Biochemist: The starting design is an 89-residue minibinder against the replication protein A 14 kDa subunit.

Target sequence: MVDVMELPKSRINASMLSQFIDRPVCFVGRLEKIHPTGKMFILSDGEGKNGTVELMEPLDEEISGIVEVVGRVTAKATIMCSSYVQFREDNNPFDLGLYNEAVKIIHEFPQFFPFRVQNES

Starting design: SPSAEENAERIDEKARKLGASEEQIEQFKEAAQSLEDQARKLSPEAREKLLKRVENQLDYAIERPDLADPRVLAALLILAYALIAVAAQ

Structure prediction before any mutation:
């Protein structure tokens, strides 16, 4: 089905990980620690709770600051990373706390109609 | 101090710049009614501070849409409308 191929990842915080096992998710947090192997790192969300991100291949770059991870939640309630993006924090600081409030709103009101950004380019 | 109508018009303009249609804006305002009870639990000062944080993030999304997620933007717009509606009561 087309919806499966283009299903929006559920934006979640750490407290929601156990509810989304085996589901595609988007998790945004502040980098706290990179495991020495480079195959795991820890992000803290806008409530200060940690999510563990696993990688199939070791990181080949240094990462810092706010990181957005897209992946699938494992049975251990970690995230197996498919891709990640580091946010730029120069003149446009990301408000992680406010983002967390938005995530809670999204899940509290599932009947909510996300708009389509028609002029996003 | 801006009136509730001035605040709503300011948020409407941000929504339009982000690509929302007039129909979507009305849908956001309707959804905002569901948040009014929660917004009312905040102090007036906390609501004002939260609204400014929301507007700041909406403005940054207008300038840097490459990091914008439409569902997050919709949630922020809905929150802004709820905060404005409660402040007008």
């Amino acid at each position: 089905m087309v919806d499966v191929m283009e299903l929006p990842k559920s934006r979640i915080n750490a407290s929601m990980l156990s509810q989304f096992i085996d589901r595609p998710v988007c998790f945004v947090g502040r980098l706290e620690k990179i495991h020495p192997t480079g195959k795991m790192f820890i992000l803290s969300d806008g409530e200060g709770k940690n999510g563990t991100v696993e990688l199939m291949e070791p990181l080949d770059e240094e990462i810092s600051g706010i990181v957005e991870v897209v992946g699938r939640v494992t049975a251990k309630a970690t995230i197996m990373c498919s891709s990640y993006v580091q946010f730029r924090e120069d003149n446009n600081p990301f408000d992680l706390g406010l983002y967390n409030e938005a995530v809670k709103i999204i899940h509290e009101f599932p009947q909510f109609f996300p708009f389509r950004v028609q002029n996003e380019s | 101090s801006p009136s509730a109508e001035e605040n709503a018009e300011r948020i409407d303009e941000k929504a339009r710049k982000l690509g929302a249609s007039e129909e979507q804006i009305e849908q956001f305002k309707e959804a905002a009614q569901s948040l009014e009870d929660q917004a009312r639990k905040l102090s007036p000062e906390a609501r004002e501070k939260l609204l400014k944080r929301v507007e700041n993030q909406l403005d940054y999304a207008i300038e840097r849409p490459d990091l914008a997620d439409p569902r997050v933007l919709a949630a922020l717009l809905i929150l802004a409308y709820a905060l404005i509606a409660v402040a007008a009561q």

How does it sit?

Structural biologist: Helix 4 lies against target Leu98, Ala102, Ile105 and Ile106. Helix 2 meets target Phe109, while helix 3 and the following loop reach target Leu98, Asp95, Asn92 and Arg11. All structures and binding changes here are computed by a model, not measured.

Biochemist: What happens on mutating the binder's valine 54 to aspartate?

Structural biologist: Predicted binding is far weaker. Val54 in helix 3 rests against target Leu98, and the variant has no reliable pose. Burying a charge against leucine is probably costly.

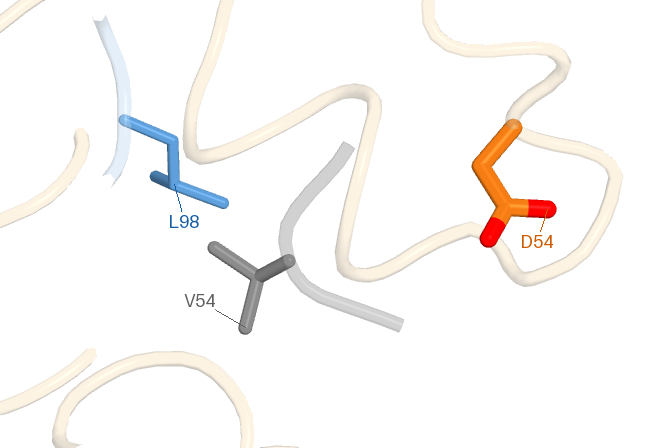
Valine 54 to aspartate, overlaid on the earlier pose by target Leu98, with the old side chain gray, the new orange and target residues blue. Dashes in these pictures mark polar contacts in a single prediction; the text counts only contacts that most of the models share.

Biochemist: And leucine 35 to phenylalanine with alanine 75 to glutamine?

Structural biologist: The pair is expected to reduce affinity sharply. Leu35 in helix 2 touches target Ile105 and Phe109; Ala75 in helix 4 nestles among target Ala102, Ile105 and Ile106. The variant cannot be placed confidently. Glutamine may crowd that site, though either mutation could be responsible.

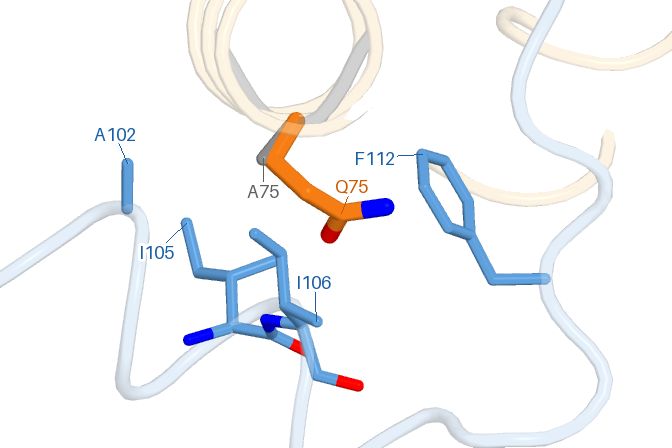
Alanine 75 to glutamine, overlaid on the earlier pose near target Ala102, Ile105 and Ile106.

Biochemist: Leucine 67 to valine with aspartate 69 to proline?

Structural biologist: Inferior by the score. Loop position 67 only grazes the target either way, but Pro69 trades a salt bridge with target Arg11 for contact with target Phe87, and the binder shifts. The lost charge pairing may explain it.

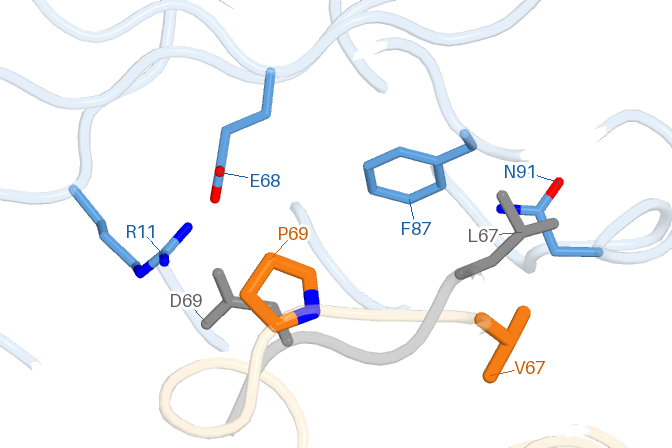
Aspartate 69 to proline and leucine 67 to valine near target Arg11 and Phe87, with the old binder overlaid on the new pose.

Biochemist: What about leucine 18 to phenylalanine with arginine 53 to tryptophan?

Structural biologist: Predicted binding is much weaker. Leu18 in helix 1 merely brushes target Phe115, whereas Arg53 in helix 3 forms a salt bridge with target Asp95. No dependable pose emerges, and this step cannot separate the mutations.

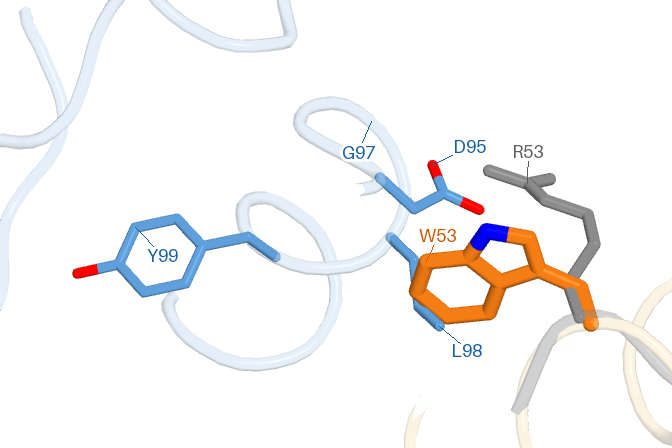
Arginine 53 to tryptophan, overlaid on the earlier pose near target Asp95 and Leu98.

Biochemist: And arginine 53 to phenylalanine alone?

Structural biologist: Far inferior by the score, again without a trustworthy pose. Changing this position is enough, plausibly because an aromatic ring cannot replace arginine's pairing with target Asp95.

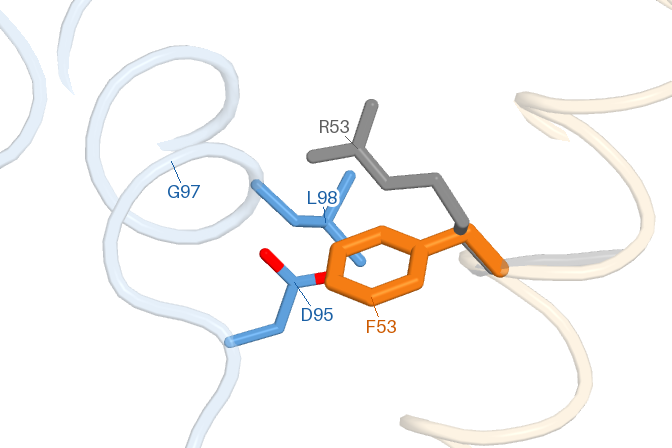
Arginine 53 to phenylalanine, overlaid on the earlier pose near target Asp95 and Leu98.

Biochemist: Leucine 35 to tryptophan with arginine 64 to glutamine?

Structural biologist: That is expected to reduce affinity. Trp35 keeps leucine's contacts and adds a hydrogen bond to target Glu108, but loop residue 64 loses its salt bridge with target Asp90. Either the added bulk or that loss could matter.

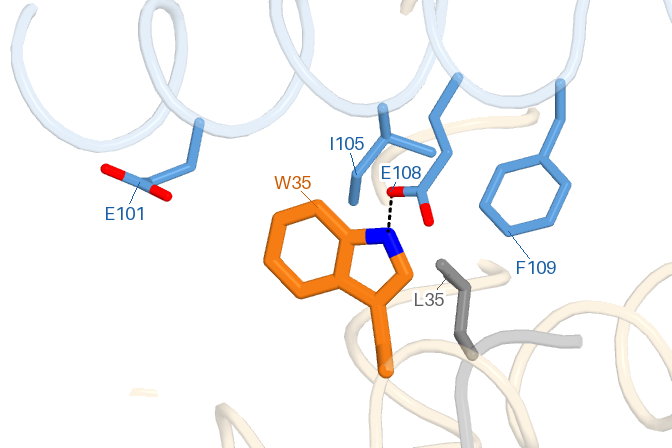
Leucine 35 to tryptophan beside target Ile105, Glu108 and Phe109.

Biochemist: How about leucine 50 to asparagine with valine 54 to isoleucine?

Structural biologist: Predicted binding is stronger, and this becomes the working design. In helix 3, position 50 gives up a marginal contact with target Leu98, while Ile54 stays against it. The binder shifts: Arg53 gains target Leu98, Ser34 target Phe112 and Gln57 target Phe94, while Phe28 leaves target Phe115. Isoleucine may fill the space better, but neither mutation is isolated.

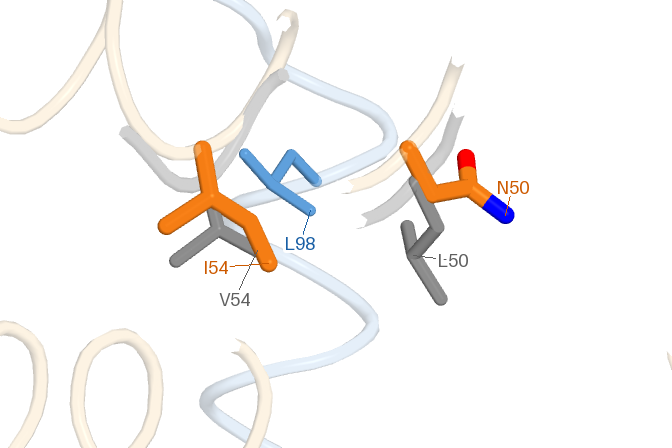
Valine 54 to isoleucine and leucine 50 to asparagine beside target Leu98.

Biochemist: From there, tyrosine 60 to histidine with proline 70 to glutamine?

Structural biologist: Predicted binding weakens. Tyr60 in helix 3 lies against target Asn92 and Phe94; histidine hydrogen-bonds to the former but loses the latter. The pose moves, and Gln57 loses its hydrogen bond to target Asp95's backbone. Position 70 in helix 4 has no lasting contact either way.

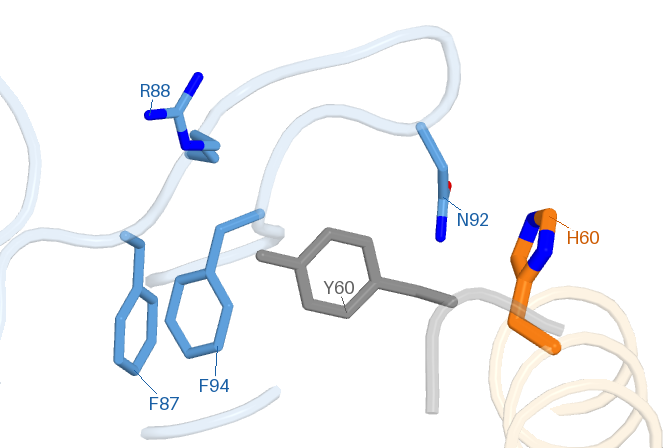
Tyrosine 60 to histidine near target Asn92 and Phe94.

Biochemist: Isoleucine 54 to arginine with aspartate 69 to isoleucine?

Structural biologist: This is expected to reduce affinity greatly, and the pose is uncertain. It would put a charge against target Leu98 and remove the salt bridge to target Arg11, both plausible costs.

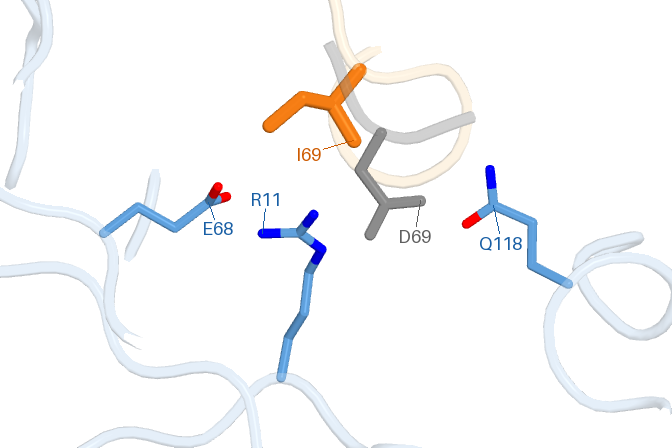
Aspartate 69 to isoleucine near target Arg11.

Biochemist: Isoleucine 54 to methionine with alanine 75 to leucine?

Structural biologist: Far inferior by the score, with no convincing placement. Both stay hydrophobic, so shape may be the problem. Ala75 fits against target Ala102, Ile105 and Phe113, perhaps leaving leucine no room, though flexible methionine might also suit target Leu98 poorly.

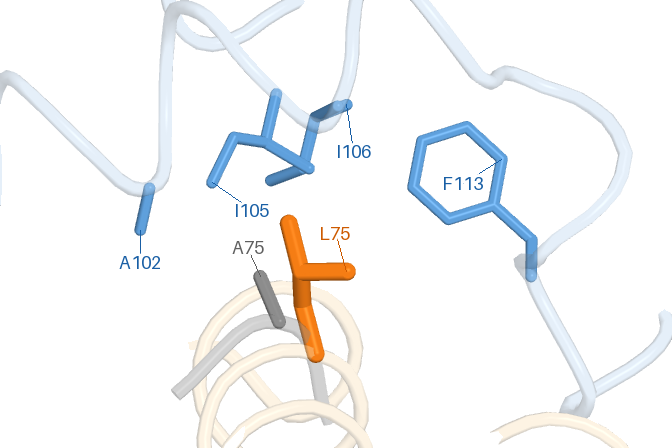
Alanine 75 to leucine among target Ala102, Ile105 and Phe113.

Biochemist: What of arginine 53 to lysine with tyrosine 60 to valine?

Structural biologist: Predicted binding is much weaker. Lys53 keeps the charge yet scarcely reaches target Asp95 and Leu98, and Val60 retains target Asn92 but loses Phe94. Reach seems to matter, though their shares are unknown.

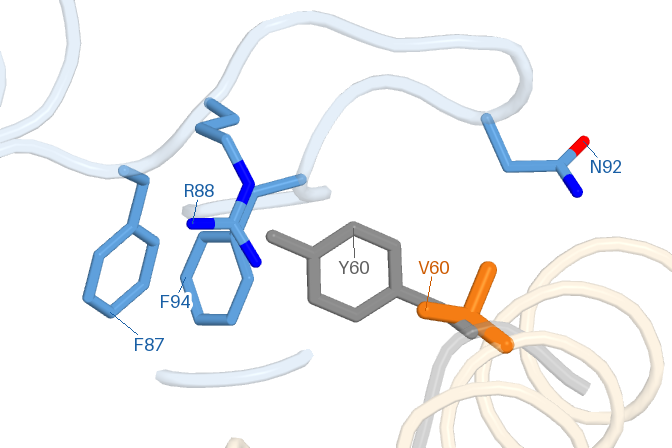
Tyrosine 60 to valine near target Asn92 and Phe94.

Biochemist: Alanine 20 to phenylalanine?

Structural biologist: Superior by the score, so it joins the working design. Neither side chain at this loop position steadily touches the target, so the contacts don't explain the gain.

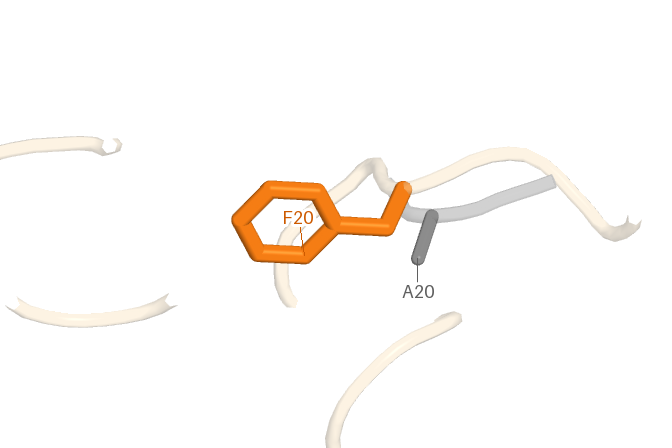
Alanine 20 to phenylalanine, with no target residue close enough to draw.

Biochemist: Alanine 31 to leucine with aspartate 69 to proline?

Structural biologist: A large reduction in affinity is expected. Position 31 in helix 2 still meets target Phe112. Pro69 touches target Arg11 without the salt bridge, and the shifted binder loses contacts at Ser34 and Gln57. Every step replacing Asp69 so far scores worse, though none changes it alone.

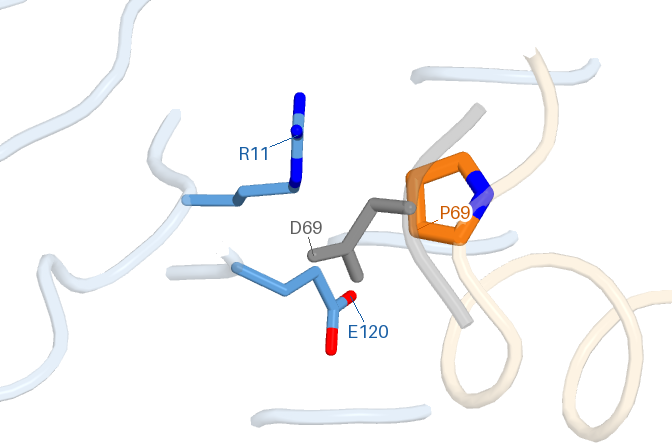
Aspartate 69 to proline near target Arg11 and Glu120.

Biochemist: And alanine 31 to leucine with leucine 35 to lysine?

Structural biologist: Predicted binding is about the same, so the working design stays. Leu31 adds target Phe109, and Lys35 keeps leucine's packing while forming a salt bridge with target Glu108. Lost contacts at binder Ser34 and Gln57 may offset that.

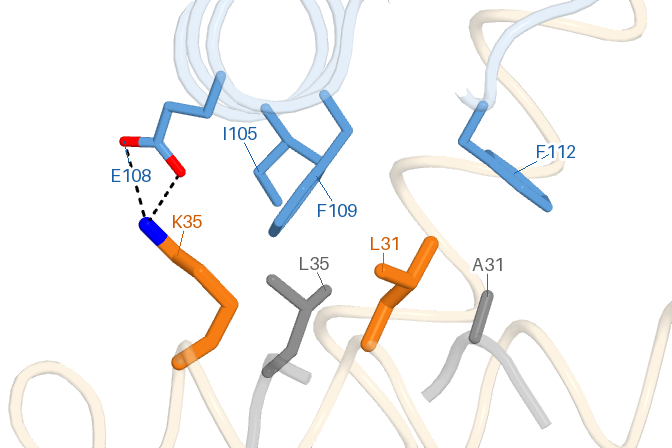
Leucine 35 to lysine and alanine 31 to leucine near target Glu108, Phe109 and Phe112.

Biochemist: Alanine 31 to leucine with serine 34 to threonine?

Structural biologist: Level by the score, and not carried forward. Both helix 2 positions keep their partners: target Phe112 for 31, target Phe109 and Phe112 for 34. Leu31 looks tolerated, which points to Pro69 in their earlier pairing.

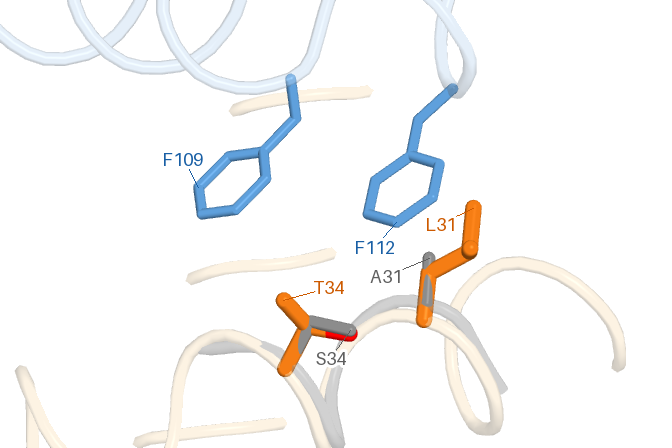
Serine 34 to threonine and alanine 31 to leucine beside target Phe109 and Phe112.

Biochemist: Tyrosine 60 to glutamate?

Structural biologist: Predicted binding is weaker. Glu60 hydrogen-bonds to target Asn92 but loses tyrosine's contact with target Phe94 and its hydrogen bond to target Arg88's backbone. Binder Gln57 loses contacts too. Histidine and valine also miss target Phe94, suggesting tyrosine's long ring spans this loop best.

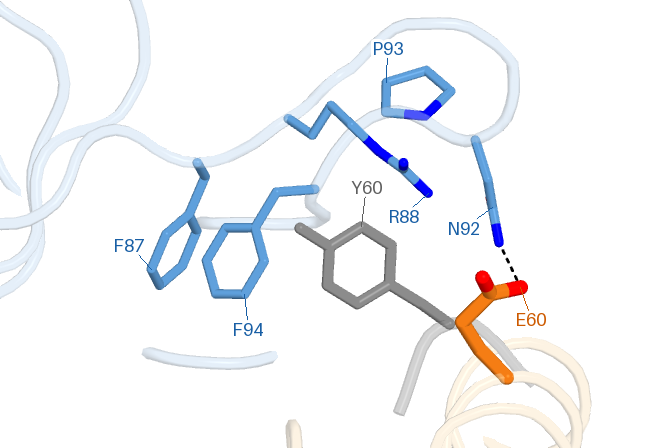
Tyrosine 60 to glutamate near target Arg88, Asn92 and Phe94.

Biochemist: Alanine 31 to asparagine with arginine 64 to asparagine?

Structural biologist: These are expected to enhance affinity, and both enter the working design. Asn31 still contacts target Phe112. Arg64 pairs with target Asp90 but sits near the like-charged target Arg88; Asn64 instead hydrogen-bonds to that arginine, which also gains a salt bridge with binder Asp66 and packing from binder Tyr60. Relieved repulsion is plausible, though Asn31 may contribute.

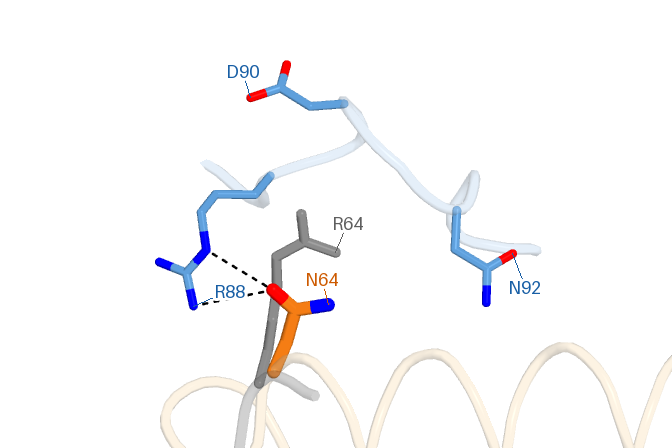
Arginine 64 to asparagine near target Arg88 and Asp90.

Biochemist: Which design ranks highest overall?

Structural biologist: The one carrying Phe20, Asn31, Asn50, Ile54 and Asn64. Its predicted binding is far stronger than the start's, and its interface is modelled confidently.

Final design: SPSAEENAERIDEKARKLGFSEEQIEQFKENAQSLEDQARKLSPEAREKNLKRIENQLDYAIENPDLADPRVLAALLILAYALIAVAAQ

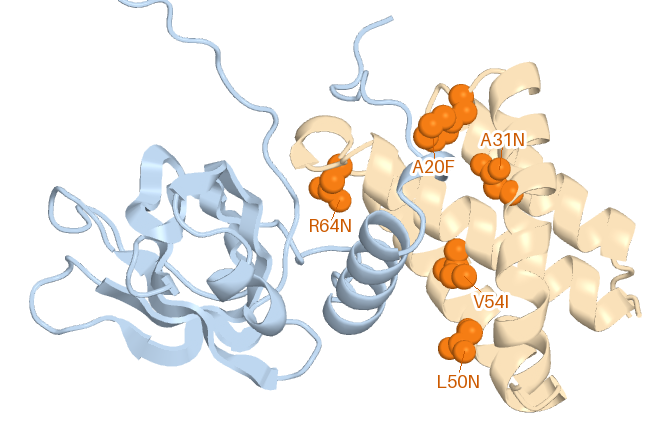
The final complex, with the target pale blue, the binder pale orange and side chains differing from the start as orange spheres.

Biochemist: So what does this target want from a binder?

Structural biologist: The predictions favor a closely fitted hydrophobic center: binder Ile54 and Leu76 on target Leu98, small Ala75 against target Ala102 and Ile105, and Ile78 on target Phe112 and Phe113. Around it, they favor arginine at 53 for target Asp95, aspartate at 69 for target Arg11, tyrosine at 60 and glutamine at 57 by target Phe94, and asparagine at 64 by target Arg88. Binder positions 31 and 34 appear more forgiving. They argue against charge at 54, aromatics at 53 and smaller residues at 60 and, from paired mutations only, against bulk at 75 or losing the acid at 69.